# Side-chain swaps in a nanobody against an amidase

The target is N-acetylmuramoyl-L-alanine amidase from Rhodospirillales.

Target sequence: MQVKRNRLEGVPFDATPHVGGPITPRFIVMHYTAGGSALGSVRAIKDRGLSAHLFVERDGSIIQTVDFTTEAFHAGPSSWRGFNGLNGHSIGIEIANLGFLDKRAGDGWTRDGLGRVFTADQVVVARHRNGGPEMAWESYPEAQLRAVEAITLALRAAYPTIQEVVGHDDIAPRRKVDPGPAFPMRRFQSLGGAAGSGTLAERDLGQFEVVVRDELNLRGGPGPAFTVLAKLAPGTKLRVLREDGDWRLVDLQGDGVQDGFVHGAFLRRLGS

Starting nanobody, numbered sequentially rather than by an antibody scheme: EVQLVESGGGLVQAGGSLRLSCVASGINVKRVNMAWYRQPPGNERDWVATINGAFIMYADSVKGRFTVSRDNAKNTLYLQMNSLEPEDTATYYCWDDDRQIWGQGTLVTVSS

This is the structural model for those sequences.
């Protein structure tokens, strides 16, 4: 995947009139669309007088609507690293994803007017680091994440001025929650630039060690039906933030940011 | 065309309560990321609260005293302000975050 003349080569370009002047891209800002499809979101955002540079569907297909050195209207009021109004300093990527699912429907989750129910293997259960309640958040499919990774690599190669990959929820933490806790931001960030924060309300219950023969699944929620996010080796040290029945919400890096759930039967408490 | 019209401001003594309204047209408040901001005299606009579906956040300075709600039938966003303090004196604005549109504002004055 390559950038040529400020566009992704071989990617459909559907121009929007909602653009500003020239920019030097310093940041990549990750968004979710809060909508059903990438194509539908291109239309909806255009109808609101807003824009982004790229839209990424759940299958990994990509649409570009603004040249990368032209301002798109995606960030709104925002601040990061001494810059204000990040539209003028960033490339915006809209990732097709509903965000939070705030209504239960049997054993699943939905949202008013959605007409669809999400199962445990389609969500991540998390409290957003910026505040608000614990919610289910639509998972990002691997094909979609690989497309965003390829985009990120191509943009960083084409624009050496790009310093950092951030979420909308980093640059506007008081009003935005996208791309949210289901998005694996650490996969996309360079060293030291993560806005992780110790702003989670949960406090740890101490240090533990993984005690399994082979590998322990780290999951997106407190149960065996939730998506496996990672696999932990025997002897992996972690902190437990909270108990939820037989399940433990854990922090792998000691930074106060939840990483997922493991079954508590496979943890051994360590001394302080 | 989207319009946001705030009302319900006025003069109130410290410890009192007010309920602000934001009547919307051209959007459905049930489905829009909305917020309340306030601008104290001679100062910048400050964030007060955000509502998006069931997701609600409050500024620390108002948490426990202010409550955001909606009446979907009236297409109206509310801000219930209790235990008002002189520091709450400001012009209060409704904000449509999805369209980045401000209302015209309503003045709240809290006397000591």
């Amino acid at each position: 995947m390559q950038v040529k003349r400020n566009r992704l080569e071989g990617v459909p370009f559907d121009a929007t009139p909602h653009v500003g002047g020239p920019i030097t891209p310093r940041f990549i800002v990750m968004h979710y669309t809060a909508g059903g499809s990438a194509l539908g979101s291109v239309r909806a955002i255009k109808d609101r007088g807003l824009s982004a540079h790229l839209f990424v569907e759940r299958d990994g297909s990509i649409i570009q609507t603004v040249d990368f050195t032209t301002e798109a209207f995606h960030a709104g009021p925002s601040s990061w690293r001494g810059f204000n109004g990040l539209n003028g300093h960033s490339i915006g990527i809209e990732i097709a994803n509903l965000g939070f699912l705030d209504k239960r429907a049997g054993d699943g989750w939905t949202r008013d007017g959605l007409g669809r129910v999400f199962t445990a293997d389609q969500v991540v259960v998390a409290r957003h680091r910026n505040g608000g309640p614990e919610m289910a958040w639509e998972s990002y499919p691997e094909a979609q994440l690989r497309a965003v990774e390829a985009i990120t690599l191509a943009l960083r190669a084409a624009y050496p001025t790009i310093q950092e990959v951030v979420g909308h929820d980093d640059i506007a933490p008081r009003r935005k929650v996208d791309p949210g806790p289901a998005f694996p931001m650490r996969r996309f960030q360079s060293l030291g630039g993560a806005a992780g924060s110790g702003t989670l309300a949960e406090r740890d219950l101490g240090q533990f060690e993984v005690v399994v023969r082979d590998e322990l699944n780290l999951r997106g929620g407190p149960g065996p039906a939730f998506t496996v996010l990672a696999k932990l080796a025997p002897g992996t040290k972690l902190r437990v933030l909270r108990e939820d029945g037989d399940w433990r919400l854990v922090d792998l890096q000691g930074d106060g940011v939840q990483d997922g759930f493991v079954h508590g039967a496979f943890l051994r408490r360590l001394g302080s | 065309e989207v319009q946001l019209v705030e009302s319900g401001g006025g003069l109130v003594q410290a410890g009192g309560s007010l309920r602000l309204s934001c009547v919307a047209s051209g959007i459905n408040v049930k489905r829009v990321n909305m917020a309340w901001y306030r601008q104290p005299p001679g100062n910048e606009r400050d964030w007060v609260a955000t509502i998006n579906g069931a997701f609600i956040m409050y500024a620390d300075s108002v948490k426990g005293r202010f409550t955001v709600s909606r009446d979907n039938a009236k297409n109206t966003l509310y801000l219930q302000m209790n235990s008002l303090e002189p520091e709450d004196t400001a012009t209060y604005y409704c904000w449509d975050d999805d369209r980045q549109i401000w209302g015209q504002g309503t003045l709240v004055t809290v006397s000591s």

All structures and binding changes here are computed predictions, not measurements.

## 1. R31Y and F55L

Following R31Y and F55L, the complex is predicted to be more stable. In CDR1, arginine only grazes target D112 and G113, whereas tyrosine rests against both. In CDR2, leucine keeps target V177 but gives up phenylalanine's wider contacts, including F100, M135 and W137. Either swap could supply the gain, and both enter the baseline, the best design so far.

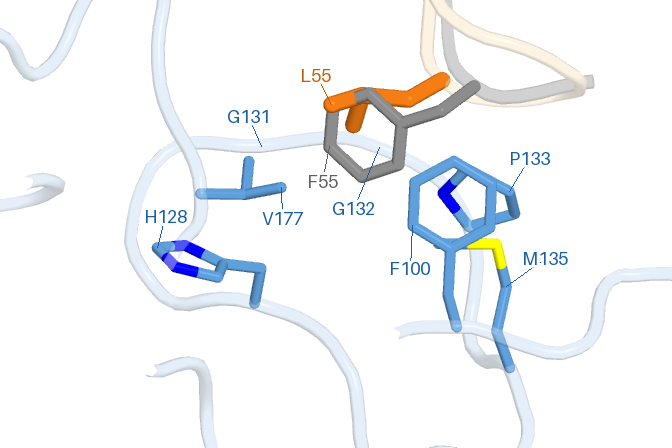
F55L beside target F100, M135 and V177, with the old side chain gray, the new one orange and target residues blue. In every panel, a dashed line is a polar contact in that particular model; only those that persist from model to model count as bonds in the text.

## 2. Y31H and N52Y

The Y31H, N52Y candidate is predicted to perform worse than the baseline. The smaller histidine keeps target D112 but loses G113, and binder K30 loses its packing and salt bridge with D112. Y52 meets target F100, as asparagine does. A loosened CDR1 may explain the decline.

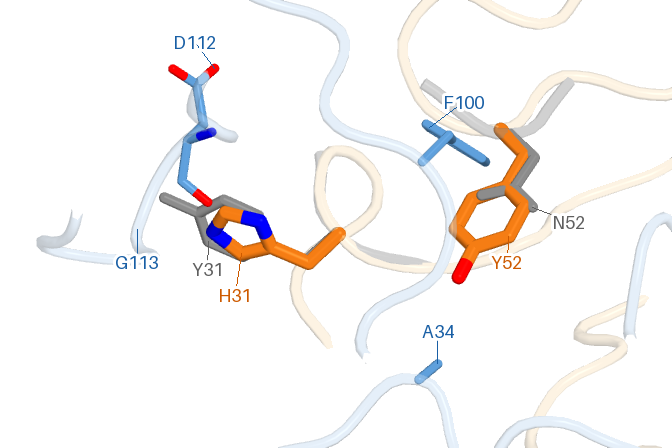
Y31H and N52Y near target F100, D112 and G113.

## 3. A54R

With A54R in place, the target is predicted to be engaged about as well as before. Alanine's backbone hydrogen-bonds to target D102, while arginine bonds to that residue's backbone, and both lie against it. The trade appears even, and A54 stays.

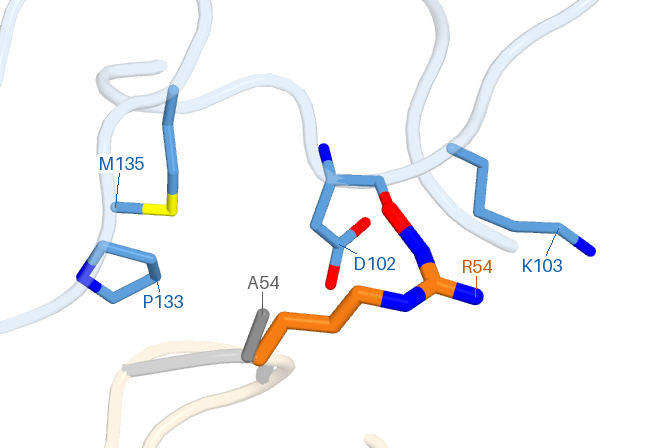
A54R near target D102, K103 and P133.

## 4. T50K and Q100G

In brief, the prediction for T50K with Q100G is much worse. Threonine's hydrogen bond to the target backbone at R174 gives way to lysine's at R175, and glycine loses glutamine's contact with target L50. Positive charge beside this basic loop may be costly, though the swaps cannot be separated.

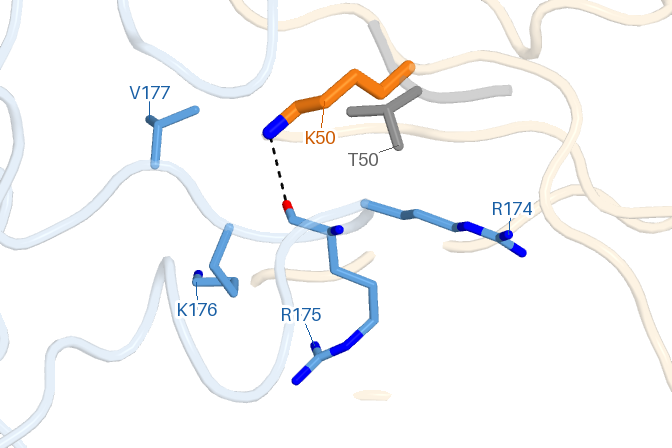
T50K beside target R174, R175 and K176.

## 5. K30H and T50Y

Carrying K30H and T50Y, the nanobody is expected to bind far more weakly. No reliable placement emerges, so the new contacts are unknown. Mostly uncharged histidine may fail to replace lysine's salt bridge with target D112, and tyrosine may crowd target R174.

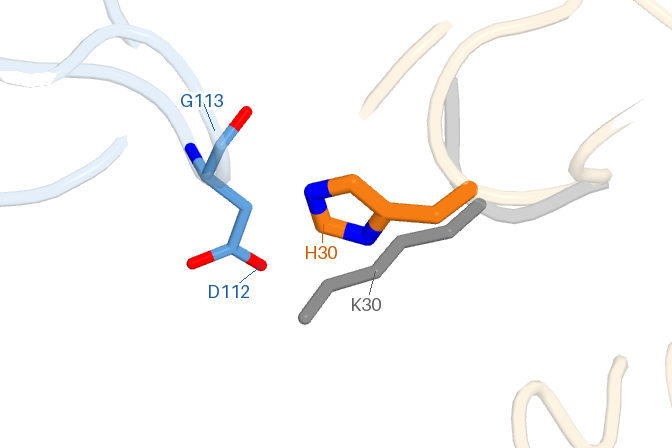
K30H laid onto the baseline pose, near target D112 and G113.

## 6. Y31L and L55E

Following Y31L and L55E, the modelled complex is far less stable, and its geometry is uncertain. The swaps remove the ring lying on target D112 and G113 and put a carboxylate where leucine meets target V177. Charge against that nonpolar side chain is one plausible penalty.

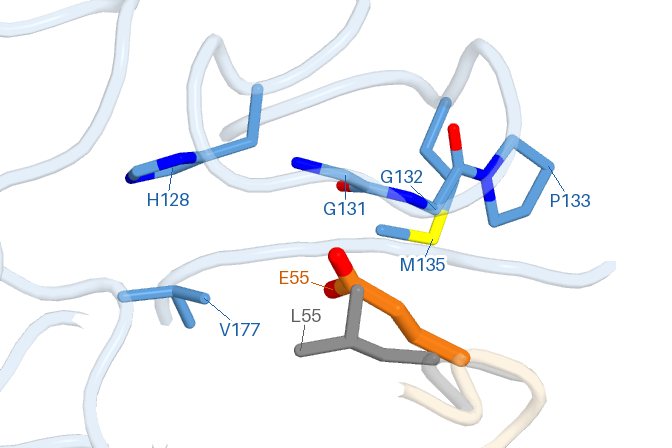
L55E laid onto the baseline pose, near target P133, M135 and V177.

## 7. N52H and L55F

Against the target, the N52H, L55F candidate is predicted to do worse than the baseline. Histidine retains asparagine's contact with target F100, while phenylalanine reaches beyond V177 to target F100, G131, G132 and M135. These broader contacts do not explain the loss.

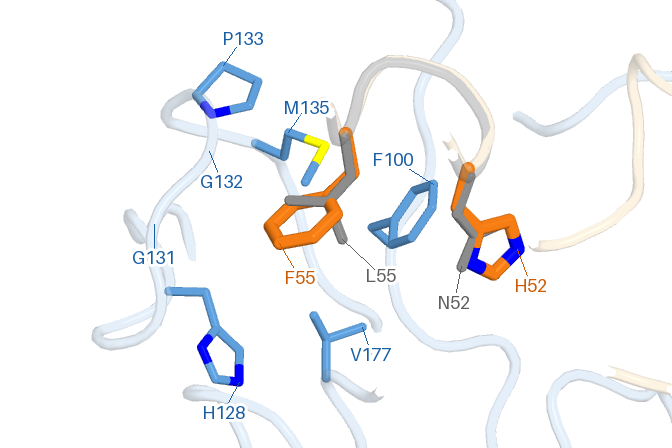
L55F and N52H near target F100, M135 and V177.

## 8. A54M

With A54M in place, predicted engagement is poorer. Methionine still touches target D102, but the hydrogen bond disappears. Since alanine and arginine both make one, that polar link may matter in this pose.

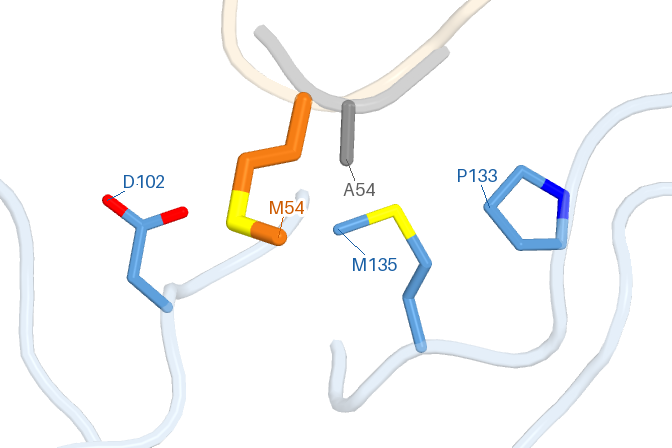
A54M near target D102, P133 and M135.

## 9. G53F and D97W

The computed verdict on G53F with D97W is far worse. Phenylalanine settles against target F100, which glycine only brushes. Tryptophan still touches target R175 but forfeits aspartate's salt bridges to R175 and K176. Lost charge pairing is a likely cost, though other contacts change too, and binder W47 loses its hydrogen bond to target R174.

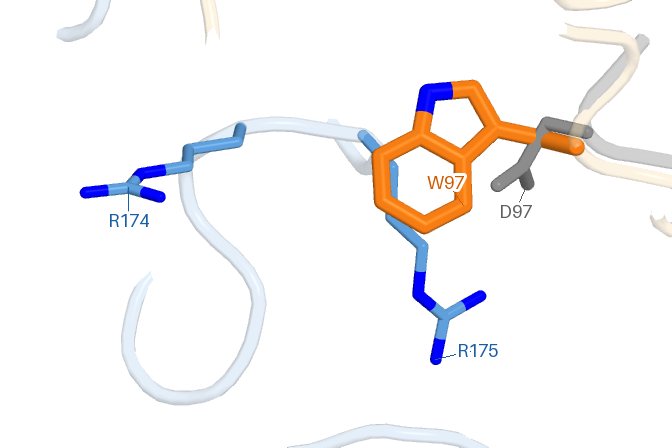
D97W near target R174 and R175, with the old binder laid onto the new pose.

## 10. M57H

Carrying M57H, the nanobody is predicted to be a stronger binder. Methionine lies against target N130 and G131, whereas histidine hydrogen-bonds to the N130 backbone and leans on R174. A polar ring may suit this loop's available backbone better.

The pose also shifts. Binder K30 gains a salt bridge to target D102, and binder Y31 gains a hydrogen bond to D102 and packing on F100. Some contacts lapse, including binder N52 with target F100. H57 joins the baseline.

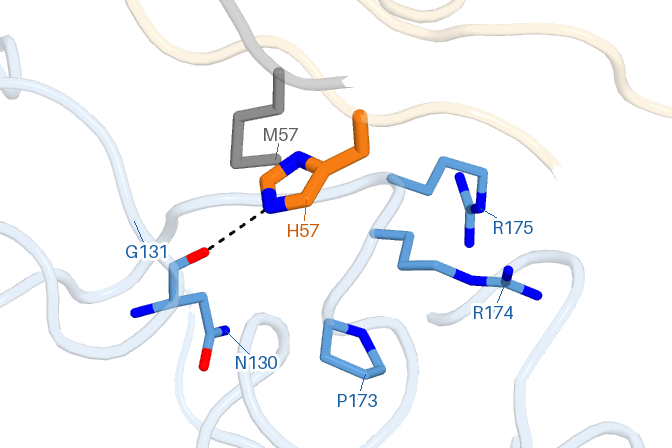
M57H near target N130, G131 and R174.

## 11. Y58E and R99H

Following Y58E and R99H, the modelled complex is more stable. Tyrosine scarcely reaches target R174, while glutamate hydrogen-bonds to it through its own backbone. In CDR3, histidine keeps the contact with target R48, presumably relieving repulsion between two arginines. Binder N52 also gains a hydrogen bond to the target's R175 backbone. Neither swap is isolated, and both join the baseline.

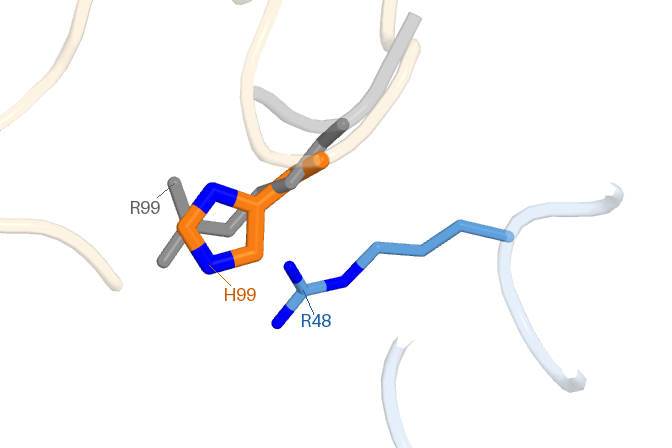
R99H beside target R48.

## 12. T50G and L55F

The T50G, L55F candidate performs far worse than the baseline in the prediction. Glycine abandons threonine's contact with target R175. Phenylalanine leaves target N130 and R175 for the patch around F100, M135 and W137, while binder N52 and H57 lose their hydrogen bonds to the target backbone. The extra packing apparently cannot compensate.

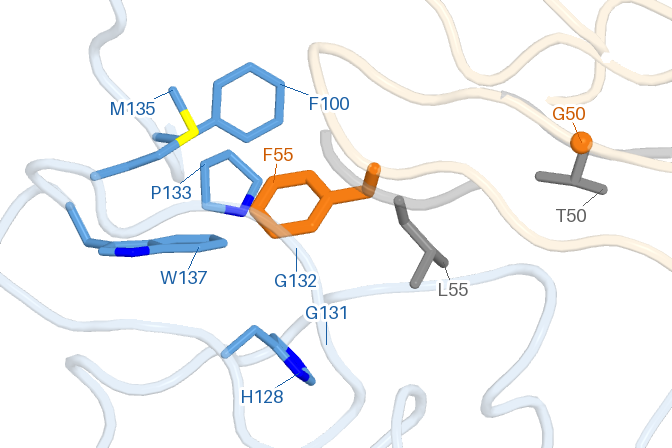
L55F and T50G with target F100, M135 and W137.

## 13. N52D and L55Y

With N52D and L55Y in place, predicted engagement is much poorer, and no dependable pose is found. Aspartate cannot donate a side-chain hydrogen bond, so it may break asparagine's link to the target's R175 backbone. Tyrosine may be too bulky for leucine's place among target N130, R175 and V177.

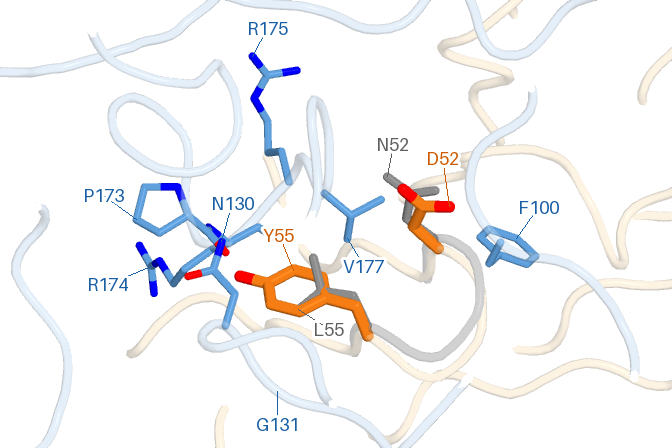
L55Y and N52D laid onto the baseline pose, near target N130, R175 and V177.

## 14. V32I and A54R

In a word, the prediction for V32I with A54R is worse. Neither valine nor isoleucine makes lasting contact with the target. Alanine now sits on target P133, and arginine extends to M135 as well. Binder N52 and L55 both lose hold of target R175, which may outweigh that addition.

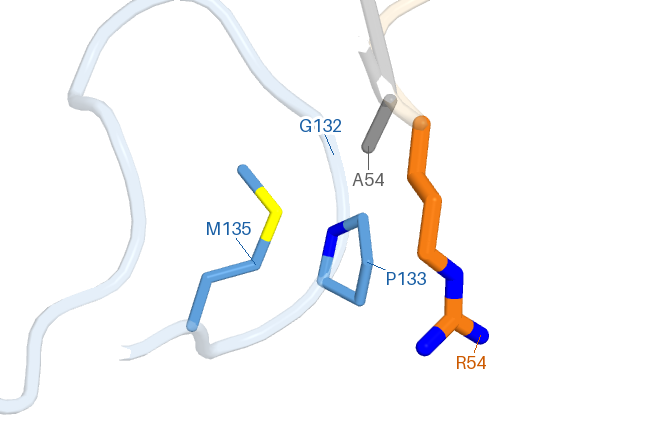
A54R near target G132, P133 and M135.

## 15. T50A

Carrying T50A, the nanobody is expected to bind about as well as the baseline. Alanine gives up target R175 and only skims R174, and binder D60 loses its salt bridge to R174. New contacts, including a hydrogen bond from binder N28 to target D112, may offset this. T50 stays.

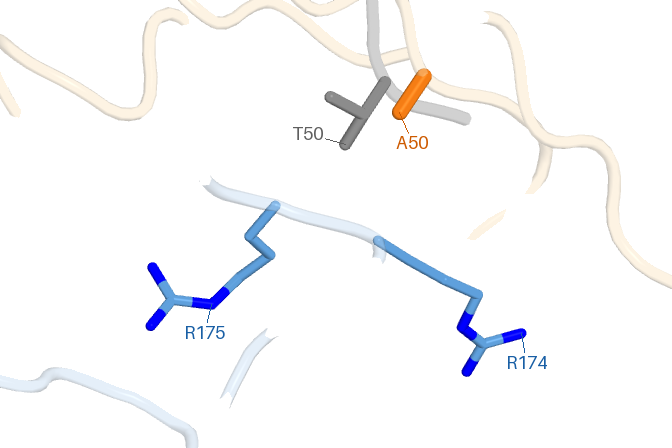
T50A beside target R174 and R175.

## 16. L55F and D98G

Following L55F and D98G, the predicted complex is much less stable. Glycine preserves the backbone hydrogen bond to target R48. Phenylalanine again spreads over target F100, M135 and W137, and binder N52 and H57 again lose their hydrogen bonds. The resemblance to candidate 12 points toward L55F, although it is never tested alone.

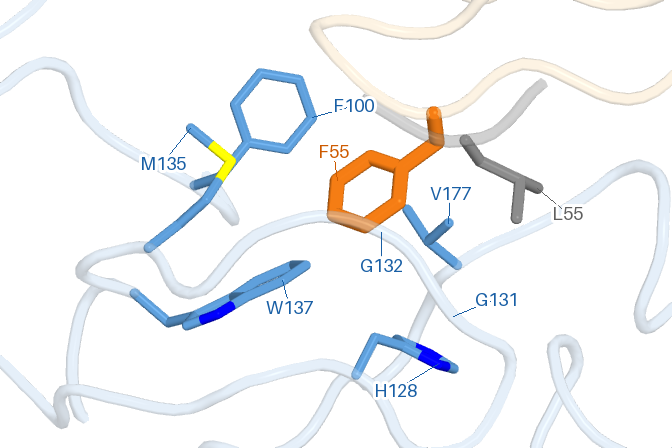
L55F among target F100, M135, W137 and V177.

## 17. A54R

Against the target, the A54R candidate is predicted to fare worse than the baseline. Arginine adds target M135 to alanine's P133 contact, while binder L55 slips off target R175. This suggests A54R could account for candidate 14's decline. The same swap is neutral in candidate 3, so tolerance seems to depend on the pose and surrounding sequence.

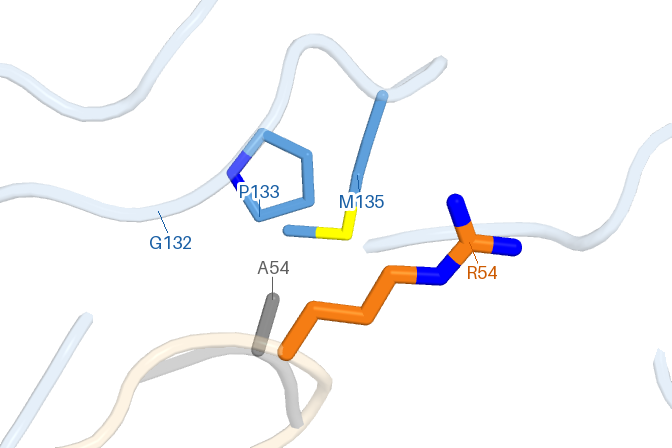
A54R beside target G132, P133 and M135.

## What this target wants

The best design is candidate 11, which carries R31Y, F55L, M57H, Y58E and R99H. Its interface is confidently modelled, and it is predicted to be far better than the start.

Final sequence: EVQLVESGGGLVQAGGSLRLSCVASGINVKYVNMAWYRQPPGNERDWVATINGALIHEADSVKGRFTVSRDNAKNTLYLQMNSLEPEDTATYYCWDDDHQIWGQGTLVTVSS

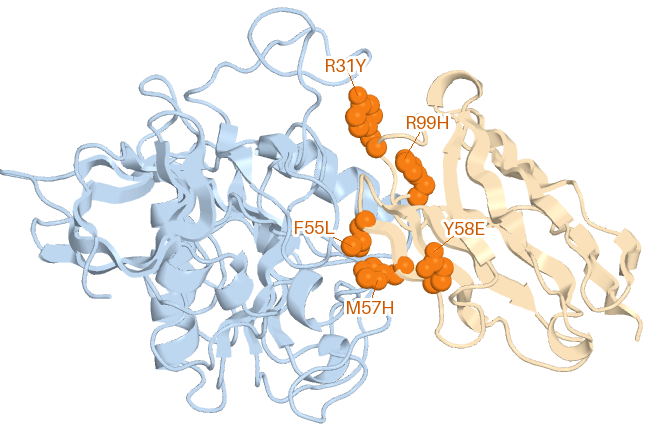
The final complex, with the target pale blue, the binder pale orange and side chains that differ from the start as orange spheres.

In CDR1, the predictions favor a positive K30 between target D102 and D112, and a hydrogen-bonding aromatic, Y31, that also rests on target F100. In CDR2, they favor polar N52 and H57, which bond to the target backbone at R175 and N130, with a small A54 on target P133 and an aliphatic L55 on target V177.

The target's basic R174 to K176 loop suits acidic partners, binder D60 and D97, supported by E58's backbone and by packing from W47 and T50, where alanine is also tolerated. Beside target R48, the favored design has a largely neutral H99, flanked by contacts from binder D98 and Q100.

The predictions discourage long side chains at binder position 54 in the final pose. On the less certain evidence of paired swaps, they also discourage aromatics or charge at 55, lysine, tyrosine or glycine at 50, and replacing K30, Y31, N52 or D97. Overall, they favor matched charges and preserved hydrogen bonds over added bulk.